A binder for this site has to satisfy two kinds of chemistry at once: aromatic and aliphatic side chains that favor burial, and nearby charged groups that need water or polar partners. The target is an Activator of Hsp90 ATPase homologue 1/2-like C-terminal domain-containing protein from Archangiaceae, and the starting design is an 84-residue minibinder. Every structure and effect described here is a prediction, and none rests on a binding measurement.

Target sequence: MTQASIGMGVARVEVEVTISAPRERVWRALVEEAGQWWPKDFYVGREPKGFVIEARPGGRVFEDWGGDAGALWYTVLVVEPPAVLEMAGHLTPAFGGPATTTVRLTLKEQGGETVVRVEDAVFGRVDENTSPRLREGWRTLMGSGGLKGHVEKKAP

Starting design: MSPAAYYEMNIARITTPEGRKAVIYLFPDGYAKIRVDDEYYDYLLSEEERKFLEELDKRSKYPYAEPSPEERKRLEEIVKKAQQ

Structure prediction before any mutation:
Amino acid sequence: MTQASIGMGVARVEVEVTISAPRERVWRALVEEAGQWWPKDFYVGREPKGFVIEARPGGRVFEDWGGDAGALWYTVLVVEPPAVLEMAGHLTPAFGGPATTTVRLTLKEQGGETVVRVEDAVFGRVDENTSPRLREGWRTLMGSGGLKGHVEKKAP
Amino acid sequence: MSPAAYYEMNIARITTPEGRKAVIYLFPDGYAKIRVDDEYYDYLLSEEERKFLEELDKRSKYPYAEPSPEERKRLEEIVKKAQQ
């Protein structure tokens, strides 16, 4: 059996979302409330029980499926509360890989609002759809259907 | 994993004959997850259905494949079966 060649390379995206809330509130929502805003469609498990971010070096970012089951999205590399979360992960072939990714999320306070910036770089299996899919994925996660919507629906 | 994985699994979107929006997700274990409006259905694909969806996925362009009229009909059948 002959396998087709896989395009190998690097894809990079940058996404910004402005959230109408103080940085400390946005940070808490990001790292402590992920199970409340991670969109249903973004779970790769069929019956997930929750989504967890362990905001510390070596912490896990993962779907909890109960028991010992789950899907690891990232391992945390850098945490500087309330401003920086940097993490690395892998895509298996079943989910668009083989590839490795590094992600840096930064929060900057600006006029009583918070600008969330996502920088994501993927190394490995890359094609013409990789960057657009990655960009739209982060926009969805950070936007009105994810973190932004969650934070802005809950008044201080 | 990656937010791009959502779009790797989200391979087709159609409007059902009843006017409802359906999204078809292809999973590695041979299941499709099908969302009709806000309701989710797990559906174990036949070998023929799996090959059909896999072939459709190969030619998809971000964010999803545009099905031909014939392909839409087959997708509608899968969506209908998933709801039964």

Each round edits the current lead, initially the starting design, and is judged against it. Edited residues always belong to the binder.

Round 1 puts lysine in place of Ser2, and the predicted effect is negative. The serine, just ahead of the first helix, rests against target Leu91. The variant has no reliable pose, perhaps because a long, charged side chain suits this nonpolar spot poorly.

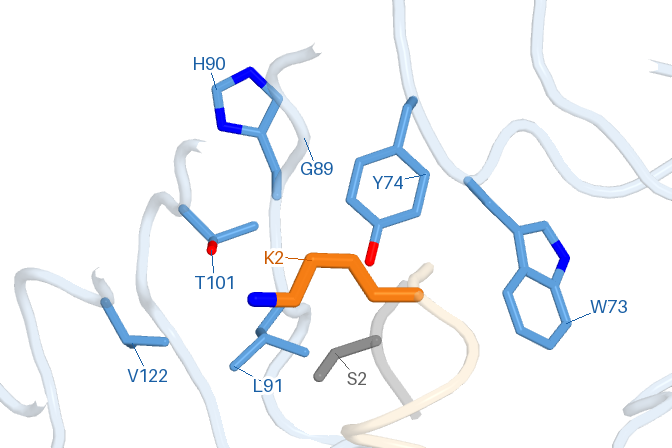
Lysine (orange) in place of Ser2 (gray), with target residues including Trp73, Tyr74 and Leu91 in blue. The close-ups each come from a single predicted structure, whose polar contacts are dashed; the description keeps to bonds found in a majority of the models.

With lysine in place of Tyr6, round 2 also has a negative predicted effect. This first-helix tyrosine lies against target Asp41 and Phe42. Losing its aromatic surface may explain why the binder can no longer be placed with confidence.

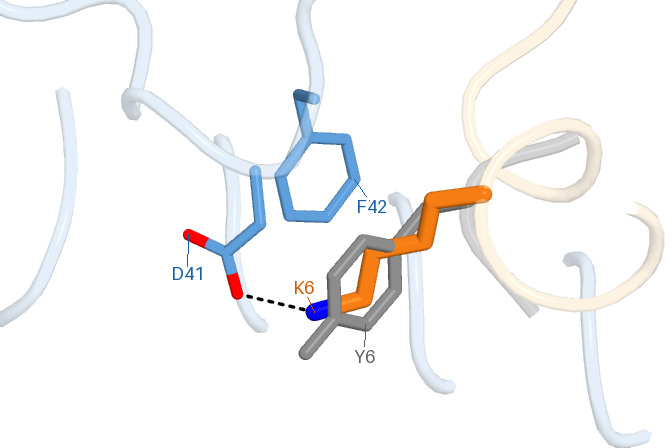
Lysine in place of Tyr6, beside target Asp41 and Phe42.

Round 3 tries arginine in place of Lys33, with a neutral predicted effect. From the third strand, either residue touches target Arg46 and hydrogen-bonds to its backbone. Lysine stays.

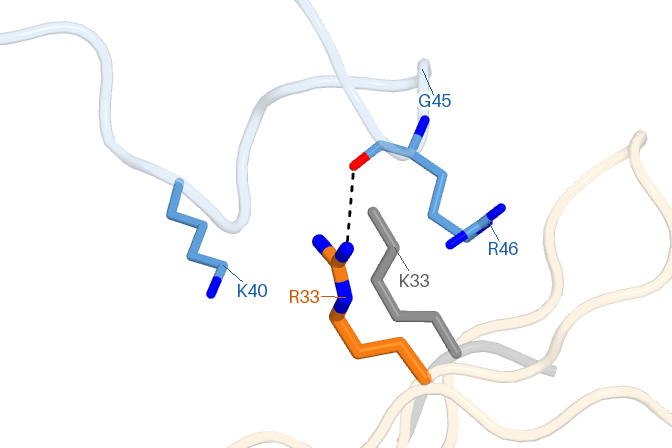
Arginine in place of Lys33, near target Lys40, Gly45 and Arg46.

Round 4 combines leucine in place of Pro3, histidine in place of Tyr25, phenylalanine in place of Tyr31 and leucine in place of Tyr40. The predicted effect is neutral, and none is kept. Although the pose shifts, Leu3 retains proline's target neighbors, including Phe42, Trp73 and Trp138. On the strands, Phe31 still meets target Arg46, while His25 bonds to the backbone of target Asp41 and Leu40 touches that aspartate without tyrosine's hydrogen bond.

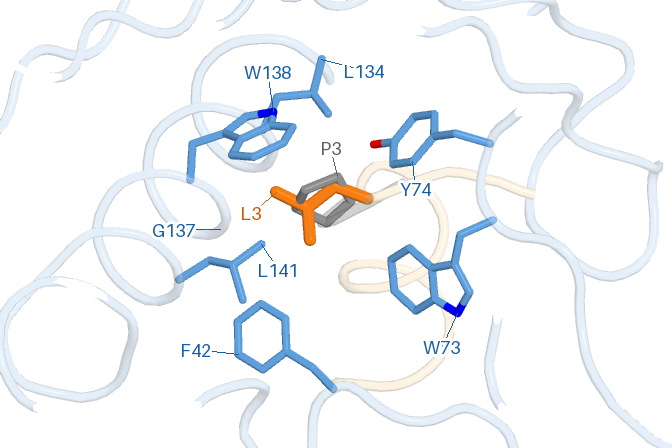
Leucine in place of Pro3, among target Phe42, Trp73, Trp138 and Leu141.

Round 5 introduces tyrosine in place of both Ala4 and Lys61, phenylalanine in place of Tyr7 and leucine in place of Lys33; the predicted effect is negative. No dependable pose emerges. Tyrosine may be too bulky where Ala4 meets target Arg133 and Leu134, and leucine cannot make Lys33's hydrogen bond, but neither cause is isolated.

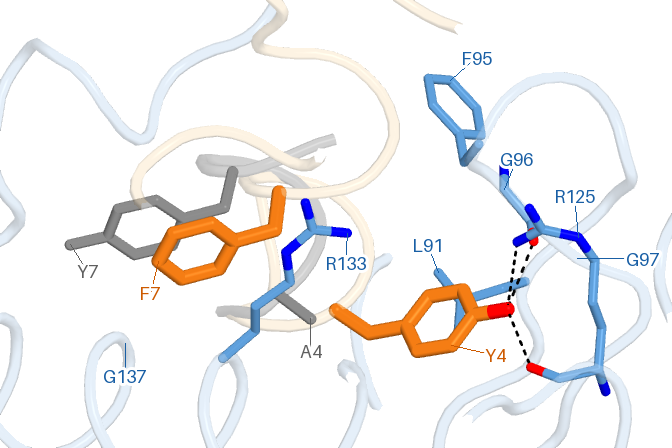
Tyrosine in place of Ala4 and phenylalanine in place of Tyr7, near target Leu91, Phe95 and Arg133.

For methionine in place of Arg35, in round 6, the predicted effect is negative. The third-strand arginine forms a salt bridge with target Asp41. Uncharged methionine cannot, which plausibly accounts for the variant's uncertain placement.

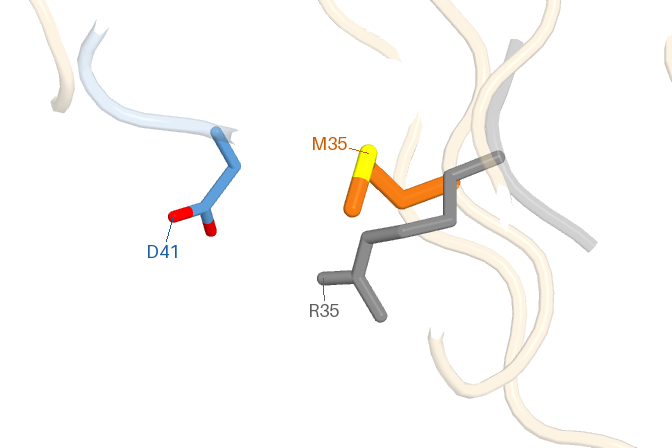
Methionine in place of Arg35, beside target Asp41.

Glycine in place of Ser60 gives round 7 a neutral predicted effect. The binder loop loses backbone hydrogen bonds from positions 60 and 62 to target Asn129, suggesting that they contribute little here.

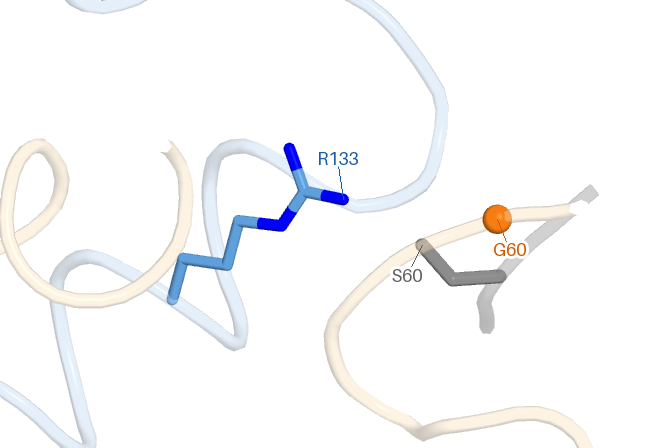
Glycine in place of Ser60, near target Arg133.

Round 8 brings glutamine in place of Pro3, asparagine in place of Glu8, tyrosine in place of Arg35 and glutamate in place of Lys61. Together their predicted effect is negative. The pose is unresolved; possible causes include a polar amide among the target's aromatic rings and the removal of salt bridges to target Arg133 and Asp41.

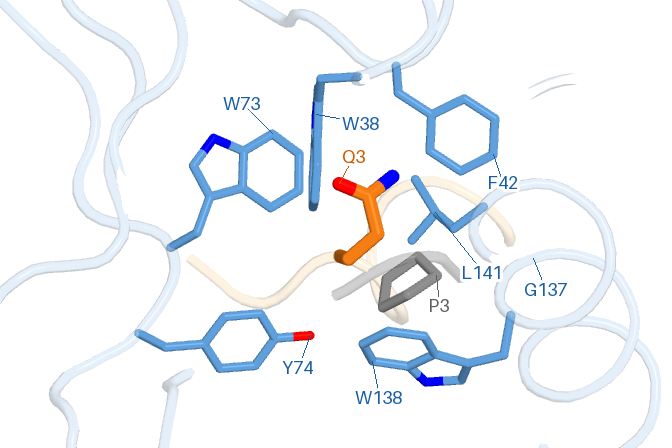
Glutamine in place of Pro3, among target Phe42, Trp73, Tyr74 and Trp138.

In round 9, phenylalanine in place of Tyr62 is predicted to have a neutral effect. This loop residue keeps touching target Pro132 and exchanges a backbone hydrogen bond to Asn129 for contact with Arg133 and Glu136, apparently an even trade.

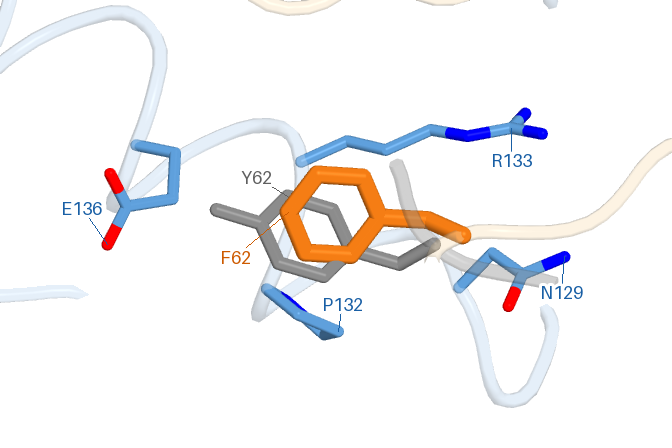
Phenylalanine in place of Tyr62, with target Asn129, Pro132, Arg133 and Glu136.

Round 10 sets leucine in place of Phe27, and the predicted effect is again neutral. The smaller second-strand residue leaves target Val44 but still reaches Arg46. A new hydrogen bond from binder Lys33 to the backbone of target Tyr43 may compensate.

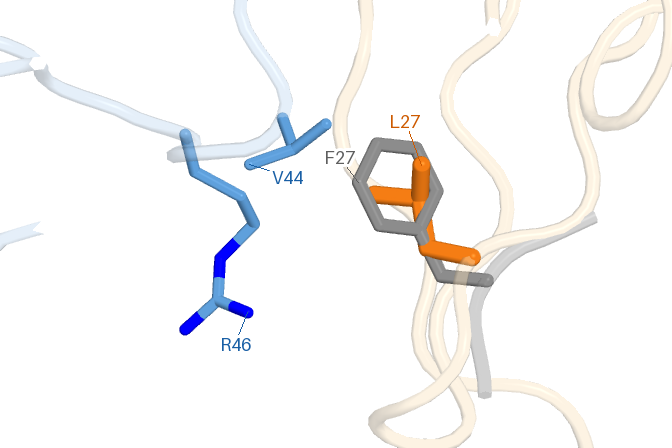
Leucine in place of Phe27, near target Val44 and Arg46.

Phenylalanine in place of Tyr40, in round 11, has a neutral predicted effect, though its pose is doubtful. The edit removes the fourth-strand hydroxyl that bonds to target Asp41, and the contacts cannot explain why this is tolerated. The starting design remains the current lead.

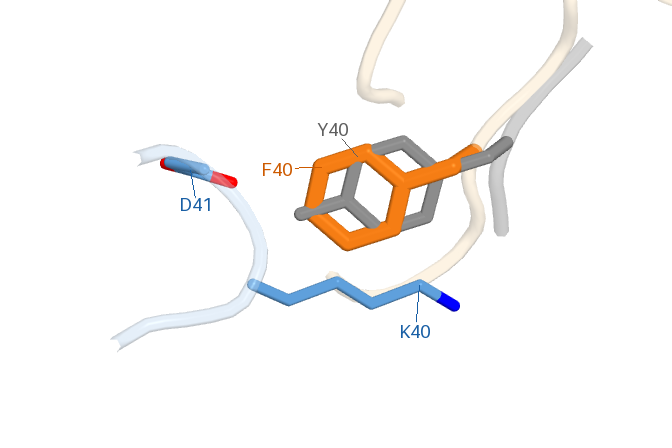
Phenylalanine in place of Tyr40, beside target Lys40 and Asp41.

Round 12 combines serine in place of Tyr7, tyrosine in place of Glu8, phenylalanine in place of Tyr25 and alanine in place of Ser60. The predicted effect is positive. In the first helix, Ser7 stays against target Arg133 and hydrogen-bonds to Glu136. Tyr8 gives up glutamate's salt bridge but lies against target Phe95, Gly96 and Arg133, a surface that may prefer a ring. Phe25 and Ala60 lose hydrogen bonds to target Asp41 and Asn129, respectively. No single edit can be credited, and all four enter the current lead.

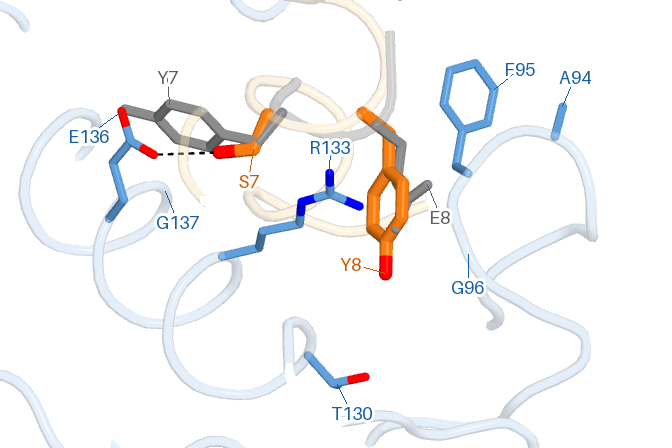
Tyrosine in place of Glu8 and serine in place of Tyr7, near target Phe95, Gly96, Arg133 and Glu136.

Round 13 tests tryptophan in place of Tyr31, with a neutral predicted effect. The larger third-strand ring meets target Arg46 as before and finds no new partner, while binder Asp42 loses its salt bridge to that arginine.

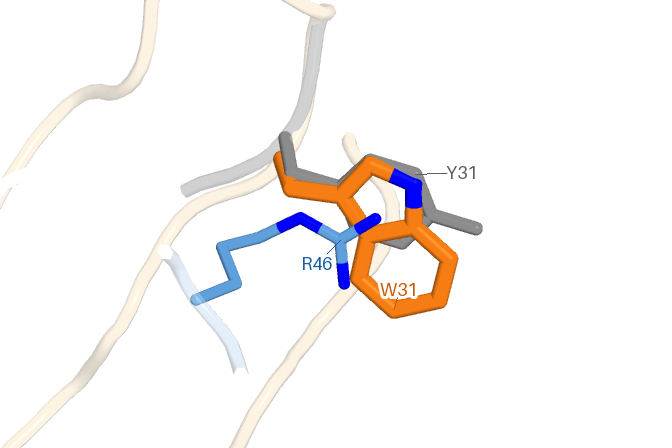
Tryptophan in place of Tyr31, beside target Arg46.

With glutamate in place of Arg13, the predicted effect in round 14 is neutral. The first-strand arginine only grazes target Glu136, and glutamate makes no lasting contact, so this position seems peripheral enough to accept a charge reversal.

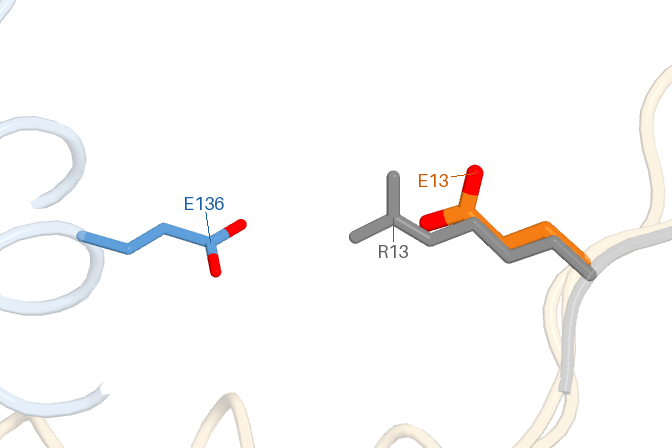
Glutamate in place of Arg13, near target Glu136.

Round 15 puts histidine in place of Phe25, alanine in place of Arg35, arginine in place of Asp42 and leucine in place of Ala60. The predicted effect is strongly negative, with no trustworthy pose. The edits remove the salt-bridge partners of target Asp41 and Arg46 and bring a positive charge near the latter. Mismatched charge is a plausible cause, though the other two edits may contribute.

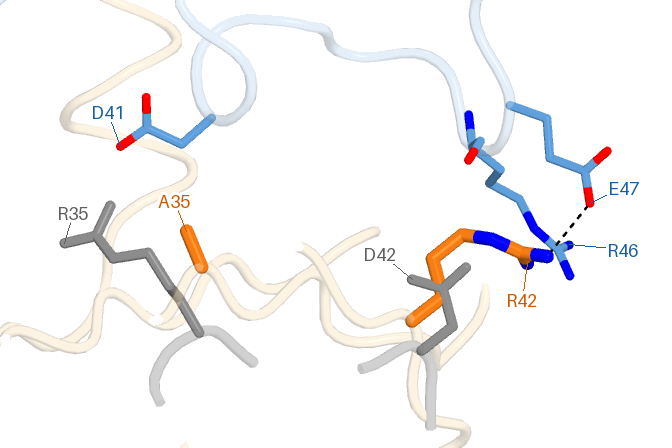
Arginine in place of Asp42 and alanine in place of Arg35, with target Asp41, Arg46 and Glu47.

Round 16 tries leucine in place of Ala4, and the predicted effect is strongly positive. Alanine touches target Arg133 and Leu134, whereas leucine reaches from the first helix to Leu91, Thr101, Val122 and Leu134. Its branched side chain probably fills a largely hydrophobic pocket that a methyl group leaves open. Binder Met1 also rearranges, trading a backbone hydrogen bond with target His90 for bonds to Trp38 and Phe42. Leu4 joins the current lead.

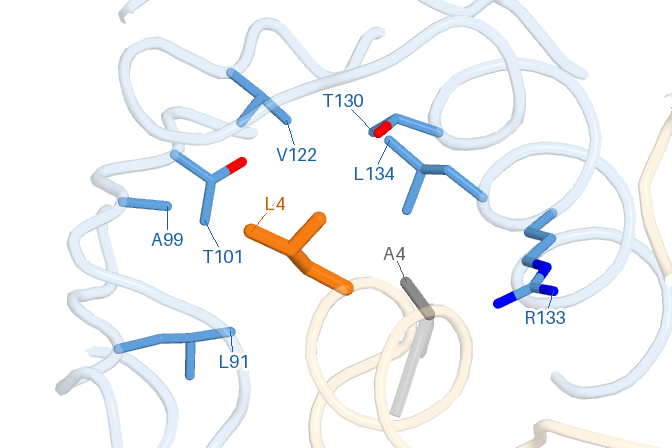
Leucine in place of Ala4, among target Leu91, Thr101, Val122 and Leu134.

Round 17 introduces tryptophan in place of Phe25, glutamate in place of Lys33, asparagine in place of Asp57 and leucine in place of Tyr62, for a strongly negative predicted effect. In the current lead, Lys33 touches target Asp41 and bonds to the backbone of Lys40 and Tyr43, so glutamate may be repelled. Asn57 cannot keep the second helix's salt bridge to target Arg133. Without a credible pose, the causes remain unseparated.

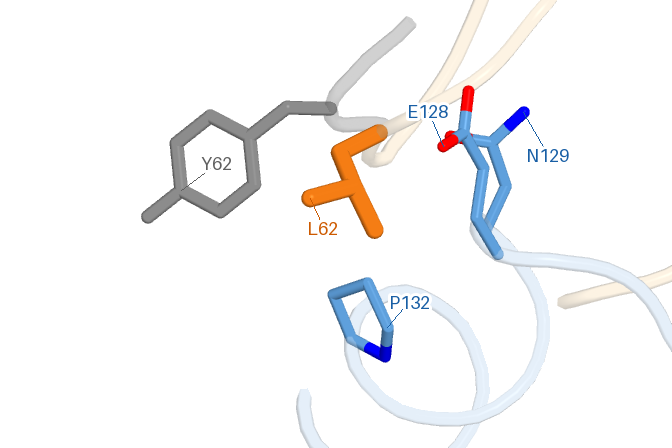
Leucine in place of Tyr62, overlaid on the earlier design's pose, near target Glu128, Asn129 and Pro132.

Round 18 has tyrosine in place of Ser7, phenylalanine in place of Tyr8, alanine in place of Tyr40 and serine in place of Ala60. Their predicted effect is strongly negative. Tyr7 gains a hydrogen bond to target Asp127, but Phe8 lacks tyrosine's bond to the backbone of target Arg125, and positions 40 and 60 disengage. Binder Leu4 also loses target Thr101 and Leu134, suggesting that the edits together partly unseat it.

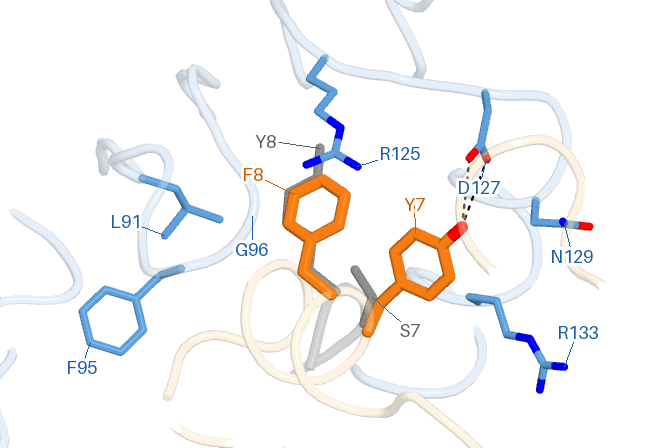
Phenylalanine in place of Tyr8 and tyrosine in place of Ser7, near target Phe95, Arg125, Asp127 and Arg133.

The best design overall comes from round 16 and is predicted to be far better than the start, with a confidently modelled interface. It carries Leu4, Ser7, Tyr8, Phe25 and Ala60.

Final design: MSPLAYSYMNIARITTPEGRKAVIFLFPDGYAKIRVDDEYYDYLLSEEERKFLEELDKRAKYPYAEPSPEERKRLEEIVKKAQQ

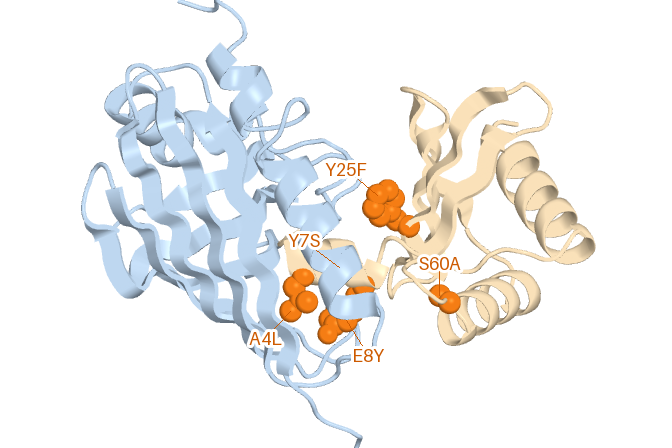
The final complex, with the target pale blue, the binder pale orange and the changed side chains as orange spheres.

The predictions favor a binder whose first helix covers the target's hydrophobic surface. Leucine at position 4, reaching target Leu91, Val122 and Leu134, has the clearest support. Around it they favor a small residue at 2, a nonpolar one at 3 and an aromatic ring at 6; Ser7 and Tyr8 are supported only as part of a group. On the strands they favor complementary charge: Arg35 facing target Asp41 and, less certainly, a basic residue at 33 and Asp42 near target Arg46. They disfavor lysine at 2 or 6, an uncharged residue at 35, and combinations that reverse these charges or draw Leu4 out of its pocket.